# Reading a nanobody interface with a thioesterase domain-containing protein

The target is a thioesterase domain-containing protein from Geodermatophilaceae: MPALSRLVSSRSFPEGWLREGVHAPHFLVVDAVSQVWEEVLIGLGDDLLHPRHLAVVRVAFDYRHEVFVAPGEFEVDVVRIGRTSVELAVRLHRGGRPVVDAQVVLANVDDDRTAAVPLSDRQRAALETIAVPREVPAP

The starting binder is a nanobody of 116 residues: QVQLVESGGGLVRTGGSLRLSCAASGSFSEYLAHKWYRQAPGLQREWIATIFSNGFVDYASSVEGRFTGSRENEETVYLYLNNLEPEDTAVYYCEVFARRTIRSYWGQGTQVTVSS

Predicted starting complex, target first:
Amino acid sequence: MPALSRLVSSRSFPEGWLREGVHAPHFLVVDAVSQVWEEVLIGLGDDLLHPRHLAVVRVAFDYRHEVFVAPGEFEVDVVRIGRTSVELAVRLHRGGRPVVDAQVVLANVDDDRTAAVPLSDRQRAALETIAVPREVPAP
Amino acid sequence: QVQLVESGGGLVRTGGSLRLSCAASGSFSEYLAHKWYRQAPGLQREWIATIFSNGFVDYASSVEGRFTGSRENEETVYLYLNNLEPEDTAVYYCEVFARRTIRSYWGQGTQVTVSS
């Protein structure tokens, strides 16, 4: 899987940590998830959704199974589009089984990165292409 | 894996029109966007338009009003080039960004030449 392979190439870690079959430390999983959603947004919208326009507000990770340094499949969905923010779900699958669920909340920021600003209609339209239907509100 | 072919380029006079096609294997649900770029000799590749899977089309200001992108079937995206000028002469490329592989795939390009 490309994203997990990029973990190996992008970090100054002990070489032994990056061997296939070794447990992936949490920070490598965080880095892979970040690279994945950034690449999705760039691939989707180029400058329109480029991470330079966004600030990370919140991240949360649920590990369903142990994560090893090995290929996997990532899935990115928009689960909520707010006035100034967007929530992404990033899921790592291995062998068809979910192993990591990540939540990423991003704020749209002005060019000087001093304040959150409303998402433009163009940004909303692009995000809608990967949006999932909103479920009934949780209790 | 992804097979992507552009077509429809050719020689046309100033003021003329062409229709470019981008055909990618698989269904549109696998591609987040189809994008058009062009590259004239000696210049950097220029983004022109993005046709999103929901039908929304975003255009570069340089071509807005003259070029129209559309999805007319599940395999092919089109770019209609109208009121062509010599400055539109370039190789036109299609790129698709696949949701599941999180990769870009490019076609070979199709030449558009606009004569005076």
């Amino acid at each position: 899987m490309p994203a997990l392979s990029r973990l190996v190439s992008s970090r100054s870690f002990p070489e032994g940590w990056l061997r296939e079959g070794v447990h992936a430390p949490h920070f490598l999983v965080v880095d892979a998830v970040s690279q994945v959603w950034e690449e999705v947004l760039i691939g989707l919208g180029d400058d329109l959704l480029h991470p330079r326009h966004l600030a990370v507000v919140r991240v949360a990770f649920d590990y369903r199974h142990e994560v090893f340094v090995a290929p996997g499949e990532f899935e990115v969905d928009v689960v909520r589009i707010g006035r100034t923010s967007v929530e992404l779900a990033v899921r790592l699958h291995r062998g068809g089984r979910p192993v990591v669920d990540a939540q990423v909340v991003l704020a749209n920021v002005d060019d000087d990165r001093t304040a959150a600003v409303p998402l433009s209609d163009r940004q909303r339209a692009a995000l809608e292409t990967i949006a999932v239907p909103r479920e009934v509100p949780a209790p | 894996q992804v097979q992507l072919v552009e077509s429809g380029g050719g020689l046309v006079r100033t003021g003329g029109s062409l229709r470019l096609s981008c055909a990618a294997s698989g269904s549109f649900s696998e591609y987040l966007a189809h994008k058009w770029y062009r590259q004239a000799p000696g210049l950097q590749r220029e983004w022109i338009a993005t046709i999103f899977s929901n039908g929304f089309v975003d255009y570069a200001s340089s071509v807005e009003g003259r070029f129209t992108g559309s999805r007319e079937n599940e395999e092919t995206v089109y770019l209609y080039l109208n009121n062509l000028e010599p400055e539109d002469t370039a190789v036109y490329y299609c790129e698709v960004f696949a949701r599941r592989t999180i990769r870009s795939y490019w076609g070979q390009g199709t030449q558009v030449t606009v004569s005076s």

The site spans two helical stretches of the target, Val36 to Gly45 and Arg122 to Ile130, along with the loop residue Asp46 and a strand from Glu73 to Asp77. Numbering is sequential along each chain and follows no antibody scheme. All structures and binding changes here are computed predictions, with nothing measured in the lab.

Each variant mutates the template, meaning the best binder so far, and is compared with it.

## Around the first helix

Is S53A/F97G/R103D likely to gain or lose affinity? In the binder, Phe97 of CDR3 rests on target Glu39, Val40 and Gly43, Ser53 grazes target Thr129, and Arg103 has no lasting contact.

It is predicted to lose a great deal, and no reliable complex emerges. Removing the Phe97 ring plausibly uncovers the helix and loosens CDR3, though the other mutations may contribute.

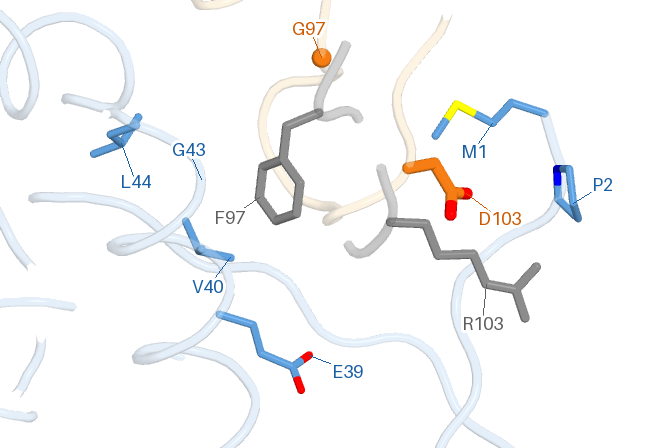
F97G and R103D near target Glu39, Val40 and Gly43, with old side chains gray, new ones orange and target residues blue. Throughout, dashed lines are the polar contacts of just the one model drawn; the text goes by what most predictions agree on, which may be fewer bonds.

Should L32F/F52L/F97Y be considered a gain-of-binding variant? Binder Leu32 touches target Ile130, Phe52 covers target Leu44, Ala126 and Thr129, and Phe97 lies on the first helix.

No, predicted binding is about neutral, and the template stays. Phe32 reaches target Val40, Gly43 and Leu44 as well as Ile130, but Leu52 lets go of Thr129 and Tyr97 keeps only Gly43. Binder Arg100 gains a salt bridge to target Glu73, while Lys35 loses its bridge to target Asp46. The gains and losses may cancel.

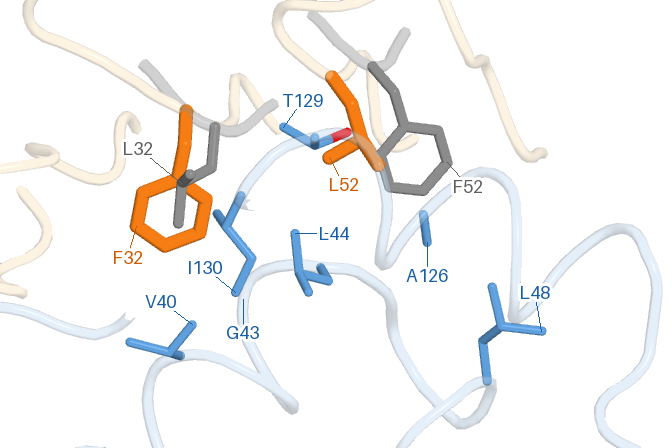
L32F and F52L among target Val40, Leu44, Ala126 and Ile130.

Would A33V/S104T be an affinity-maturing change? Binder Ala33 just brushes target Leu44, and Ser104 has no steady partner.

No, it erodes predicted affinity. The variant cannot be placed with confidence, and such sparse contacts do not reveal which mutation is responsible.

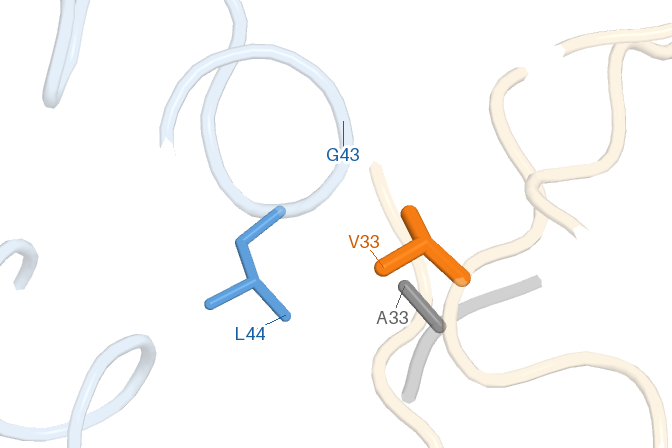
A33V beside target Gly43 and Leu44.

Is K35R likely to raise or lower affinity? Binder Lys35 forms a salt bridge with target Asp46 and hydrogen bonds to the backbone of Ile42 and Gly43.

Predicted affinity falls steeply, leaving no dependable pose. The charge is conserved, so arginine's longer reach and broader tip may fit poorly among this template's side chains.

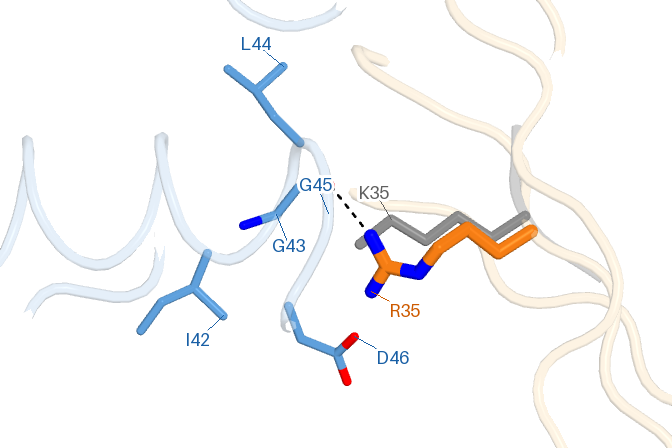
K35R beside the target stretch from Ile42 to Asp46.

## CDR2 on the helices and CDR3 by the strand

Does F52R count as a gain-of-binding variant? The binder's Phe52 ring spans both helices at target Leu44, Ala126 and Thr129.

No, modelled binding is far weaker, with no trustworthy arrangement of the complex. In this template, the charged side chain may fail to make up for the ring's nonpolar packing.

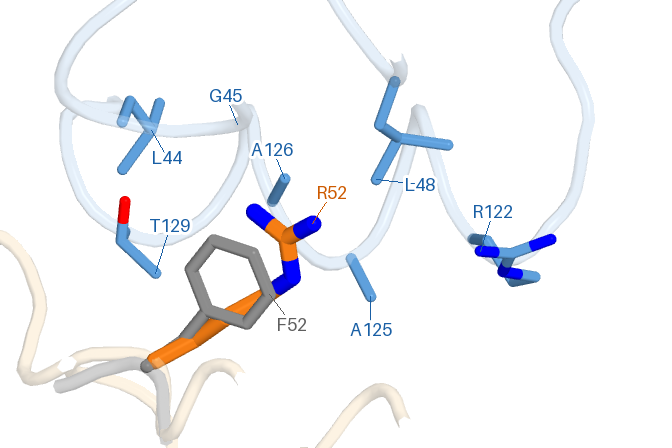
F52R laid onto the template's pose, near target Leu44, Ala126 and Thr129.

Would N54Y mature affinity? Binder Asn54 hydrogen bonds to the backbone of target Ala125 and leans on Thr129.

No, computed affinity erodes badly, and the binding geometry is uncertain. A bulky phenol probably cannot reproduce the close approach of a short amide to the helix backbone.

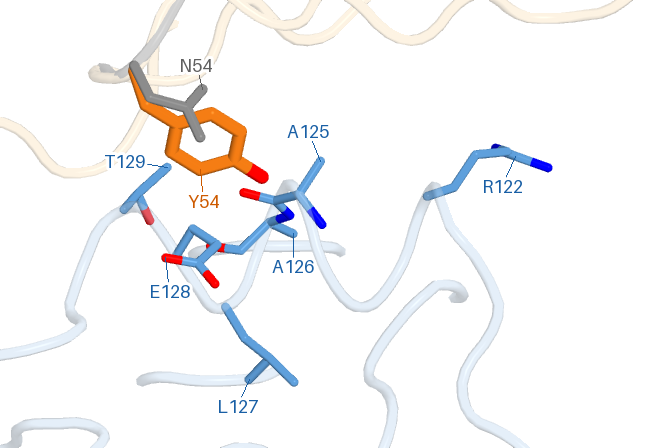
N54Y laid onto the template's pose, near target Ala125, Glu128 and Thr129.

Is R99L likely to gain or lose affinity? Binder Arg99 forms a salt bridge with Asp77 on the target's strand.

A large loss is predicted, without a reliable pose. Leucine is shorter and uncharged, so losing the link to Asp77 is a reasonable explanation.

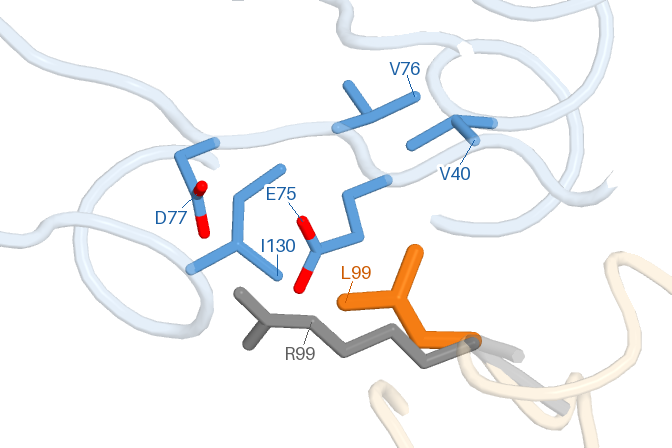
R99L near target Val76, Asp77 and Ile130.

Should F52R/V57I be considered a gain-of-binding variant? Binder Phe52 sits against target Leu44, Ala126 and Thr129, whereas Val57 makes no persistent contact.

Yes, it gains predicted binding and becomes the template. Arg52 hydrogen bonds to the backbone of target Leu44 and still lies against Ala126. Binder Asn54 adds a hydrogen bond to target Thr129 and Arg100 a salt bridge to target Glu73, while Phe56 leaves target Arg122.

Since F52R alone fares so poorly, V57I makes the difference between the two variants, despite having no steady contact itself. It may shape CDR2 so that arginine can reach the end of the helix, where exposed carbonyls suit a positive hydrogen bond donor.

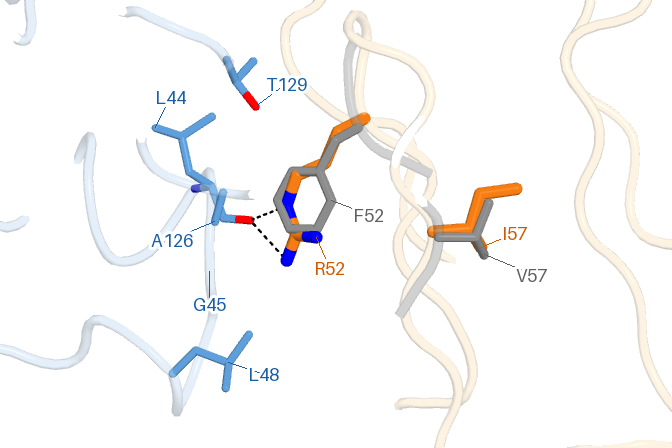
F52R and V57I with target Leu44, Gly45, Ala126 and Thr129.

Would R52F/S104T be an affinity-maturing change? Binder Arg52 holds the backbone of target Leu44 and touches Ala126, while Ser104 has no regular partner.

No, it sharply erodes predicted affinity. Phe52 recovers its original packing and Thr104 skims target Gly43, but hydrogen bonds from binder Lys35 to target Ile42 and from binder Asn54 to target Thr129 disappear. Losing the arginine's backbone bond may matter, although S104T has now appeared in two losing variants.

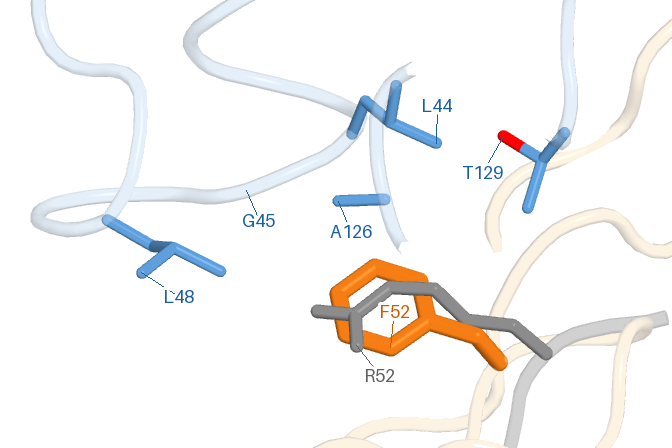
R52F facing target Leu44, Ala126 and Thr129.

Is R99Y likely to strengthen or weaken affinity? In this template, binder Arg99 only grazes target Val76, Asp77, Thr129 and Ile130.

It is expected to weaken it greatly, and no convincing complex forms. Those light contacts hardly explain so large a loss, but tyrosine, like leucine, removes a positive charge near Asp77.

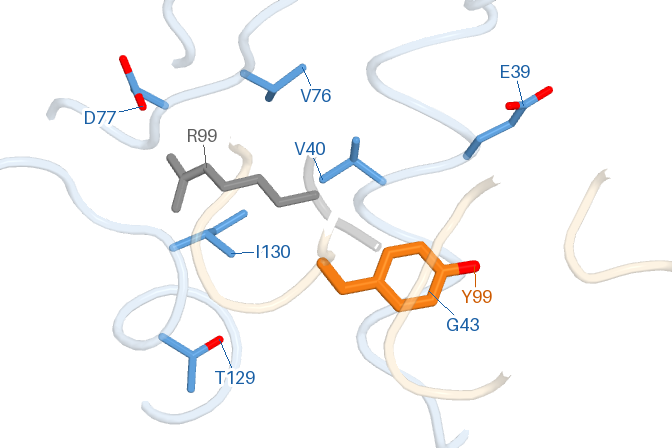
R99Y near target Val40, Val76, Asp77 and Ile130.

Is F97I a gain-of-binding variant? Binder Phe97 lies across target Glu39, Val40 and Gly43.

No, it loses much of its predicted binding and has no settled pose. Glycine leaves a flat patch on a helix, which an aromatic ring probably covers better than a short, branched side chain.

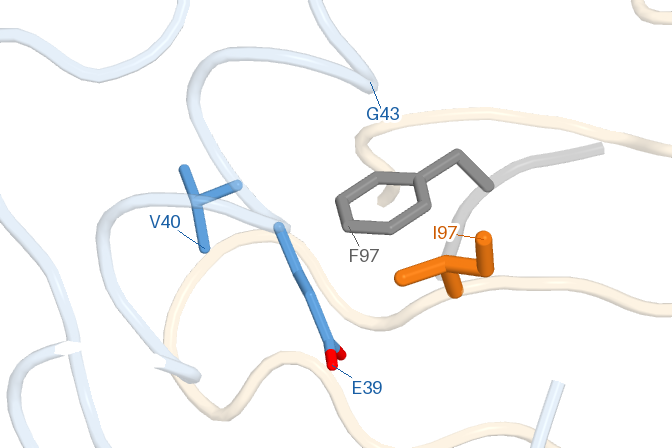
F97I against target Glu39, Val40 and Gly43.

Would R52Y/F56I/R99L mature affinity? Binder Arg52 engages target Leu44 and Ala126, Phe56 rests on target Ala125, and Arg99 lightly meets the strand and second helix.

No, modelled affinity drops heavily, and the binder's placement is unreliable. R99L is damaging alone in the starting design and could suffice here, so the other mutations cannot be judged separately.

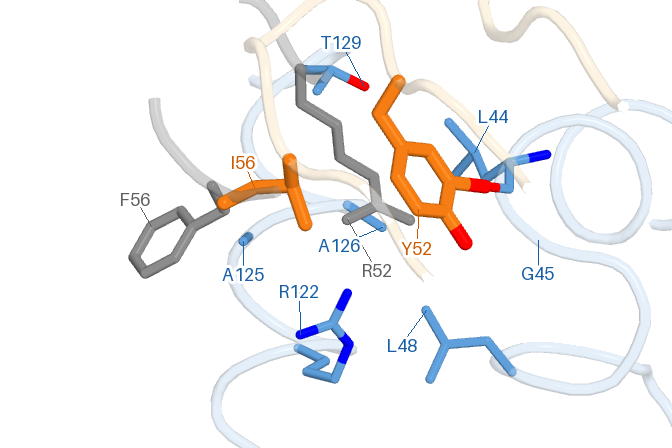
R52Y and F56I near target Leu44, Arg122, Ala125 and Ala126.

## CDR1 and the surroundings of the target's loop

Is A33V likely to gain or lose affinity? Binder Ala33 now makes only glancing contact with target Gly43.

Likely neither: predicted affinity holds, and the template is unchanged. Valine settles against target Leu44 and binder Ile102 reaches target Glu39, perhaps offsetting lost hydrogen bonds to target Ile42 and Thr129. This casts suspicion on S104T in the earlier pairing, although the templates differ.

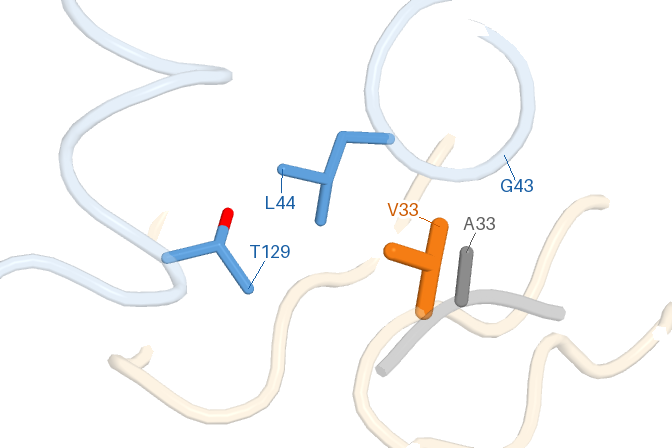
A33V with target Gly43, Leu44 and Thr129.

Should Y31F be considered a gain-of-binding variant? Binder Tyr31 has no sustained contact with the target.

Yes, computed binding improves, and Y31F joins the template. Phe31 also lacks a steady partner, and the backbone of binder Ile102 loses a hydrogen bond to target Arg6. The contacts do not explain the gain.

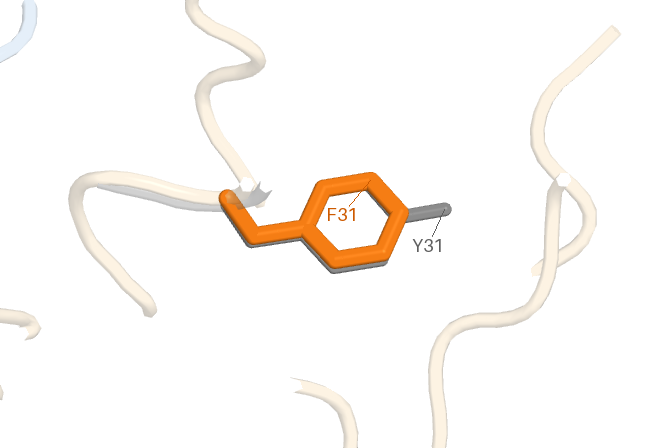
Y31F, with no target residue close enough to draw.

Would F28N/A33V/K35R be an affinity-maturing change? Binder Phe28 has no stable contact, Ala33 brushes target Gly43, and Lys35 pairs with target Asp46 while bonding to the backbone of Ile42 and Gly43.

Yes, it matures predicted affinity, and all three mutations enter the template. Val33 meets target Leu44, while Arg35 keeps the Asp46 bridge and bonds to the backbone of Gly43 and Leu44. Binder Thr50 gains packing against Asp46, and Arg52 a salt bridge to it. Binder Ile102 trades target Phe74 for Glu39, and Asn54 loses its bond to target Thr129.

K35R is harmful in the starting design, so its fit here probably depends on altered neighbours such as Val33 and Arg52. No single mutation can take the credit.

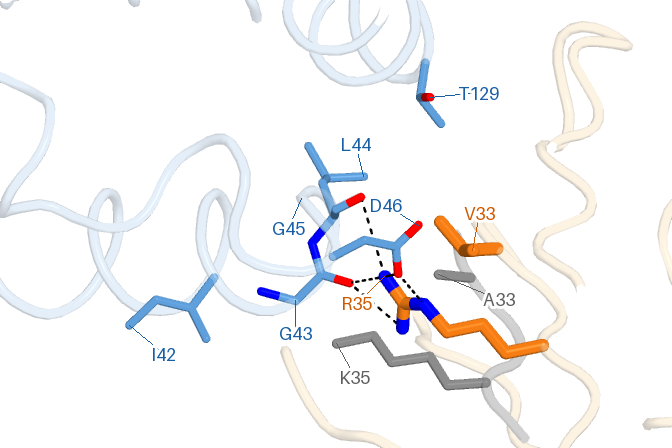
K35R and A33V beside target Gly43, Leu44 and Asp46.

Is L32I likely to raise or lower affinity? Binder Leu32 nestles among target Leu44, Thr129 and Ile130.

Predicted affinity stays about level, so the template keeps leucine. Ile32 retains only Thr129, and binder Thr50 and Arg52 lose their packing and salt bridge, respectively, with target Asp46. New contact between binder Arg99 and target Ile130 may compensate.

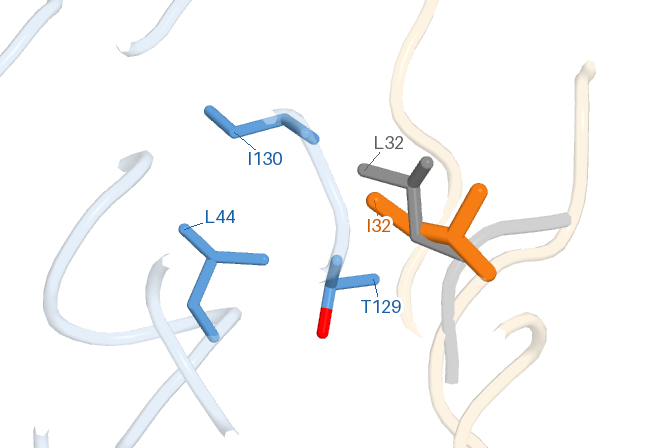
L32I among target Leu44, Thr129 and Ile130.

Does T50L count as a gain-of-binding variant? Binder Thr50, in CDR2, touches target Asp46 and hydrogen bonds to it.

Yes, it gains predicted binding and is carried forward. Leu50 has no steady target contact, and binder Arg52 gives up its Asp46 bridge while gaining packing on target Ala125. Leucine may improve packing within the binder and redirect Arg52, but the contacts alone do not account for the result.

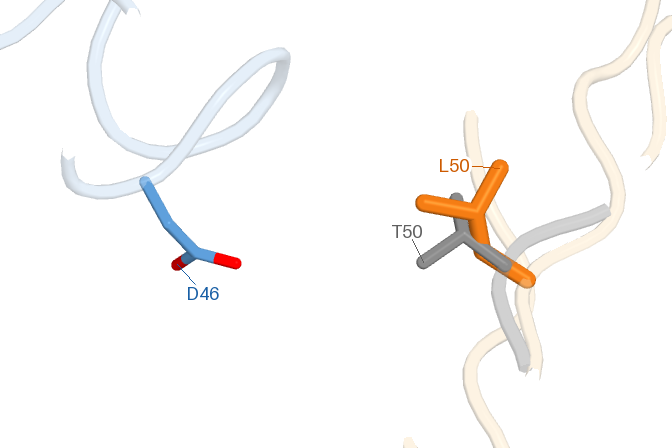
T50L beside target Asp46.

## The whole interface

The best design carries F28N/Y31F/A33V/K35R/T50L/F52R/V57I. Its interface is modelled with confidence, and it is predicted to bind far better than the starting nanobody.

Its sequence is: QVQLVESGGGLVRTGGSLRLSCAASGSNSEFLVHRWYRQAPGLQREWIALIRSNGFIDYASSVEGRFTGSRENEETVYLYLNNLEPEDTAVYYCEVFARRTIRSYWGQGTQVTVSS

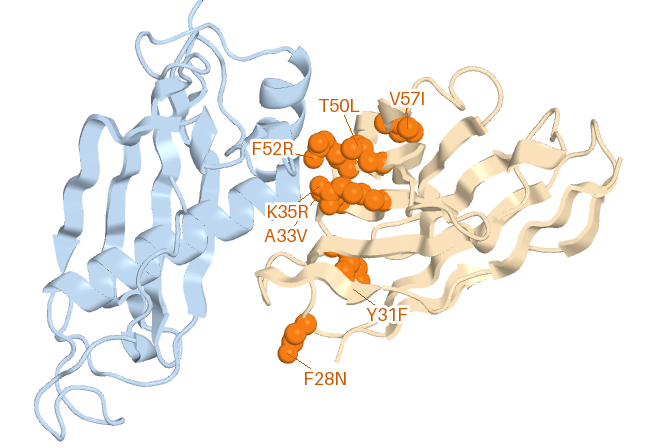
The final complex, with the target pale blue, the binder pale orange and side chains that differ from the start as orange spheres.

The predictions favor a nonpolar centre over the target's helices. Binder position 97 prefers an aromatic ring over target Val40 and Gly43. Position 32 appears to accept several hydrophobic side chains near target Leu44, Thr129 and Ile130. Binder Val33, Phe56 and Ile102 extend this packing.

Around that centre, they favor positive hydrogen bond donors. Binder Arg35 and Arg52 engage the backbone at the end of the first helix, with Arg35 also pairing with target Asp46. Both appear to need supporting residues, notably Ile57 for Arg52. Binder Arg99 and Arg100 meet target Asp77 and Glu73, while binder Asp58 supplies the opposite charge for target Arg122, though positions 58 and 100 are untested. Phe31 and Leu50 help without steadily touching the target.

The predictions argue against removing the ring at 97, replacing Arg99 with a neutral residue, placing tyrosine at 54 and, less certainly, introducing S104T. They also warn against adding arginine alone at 35 or 52 of the starting design, since its value at these positions depends on the rest of the binder.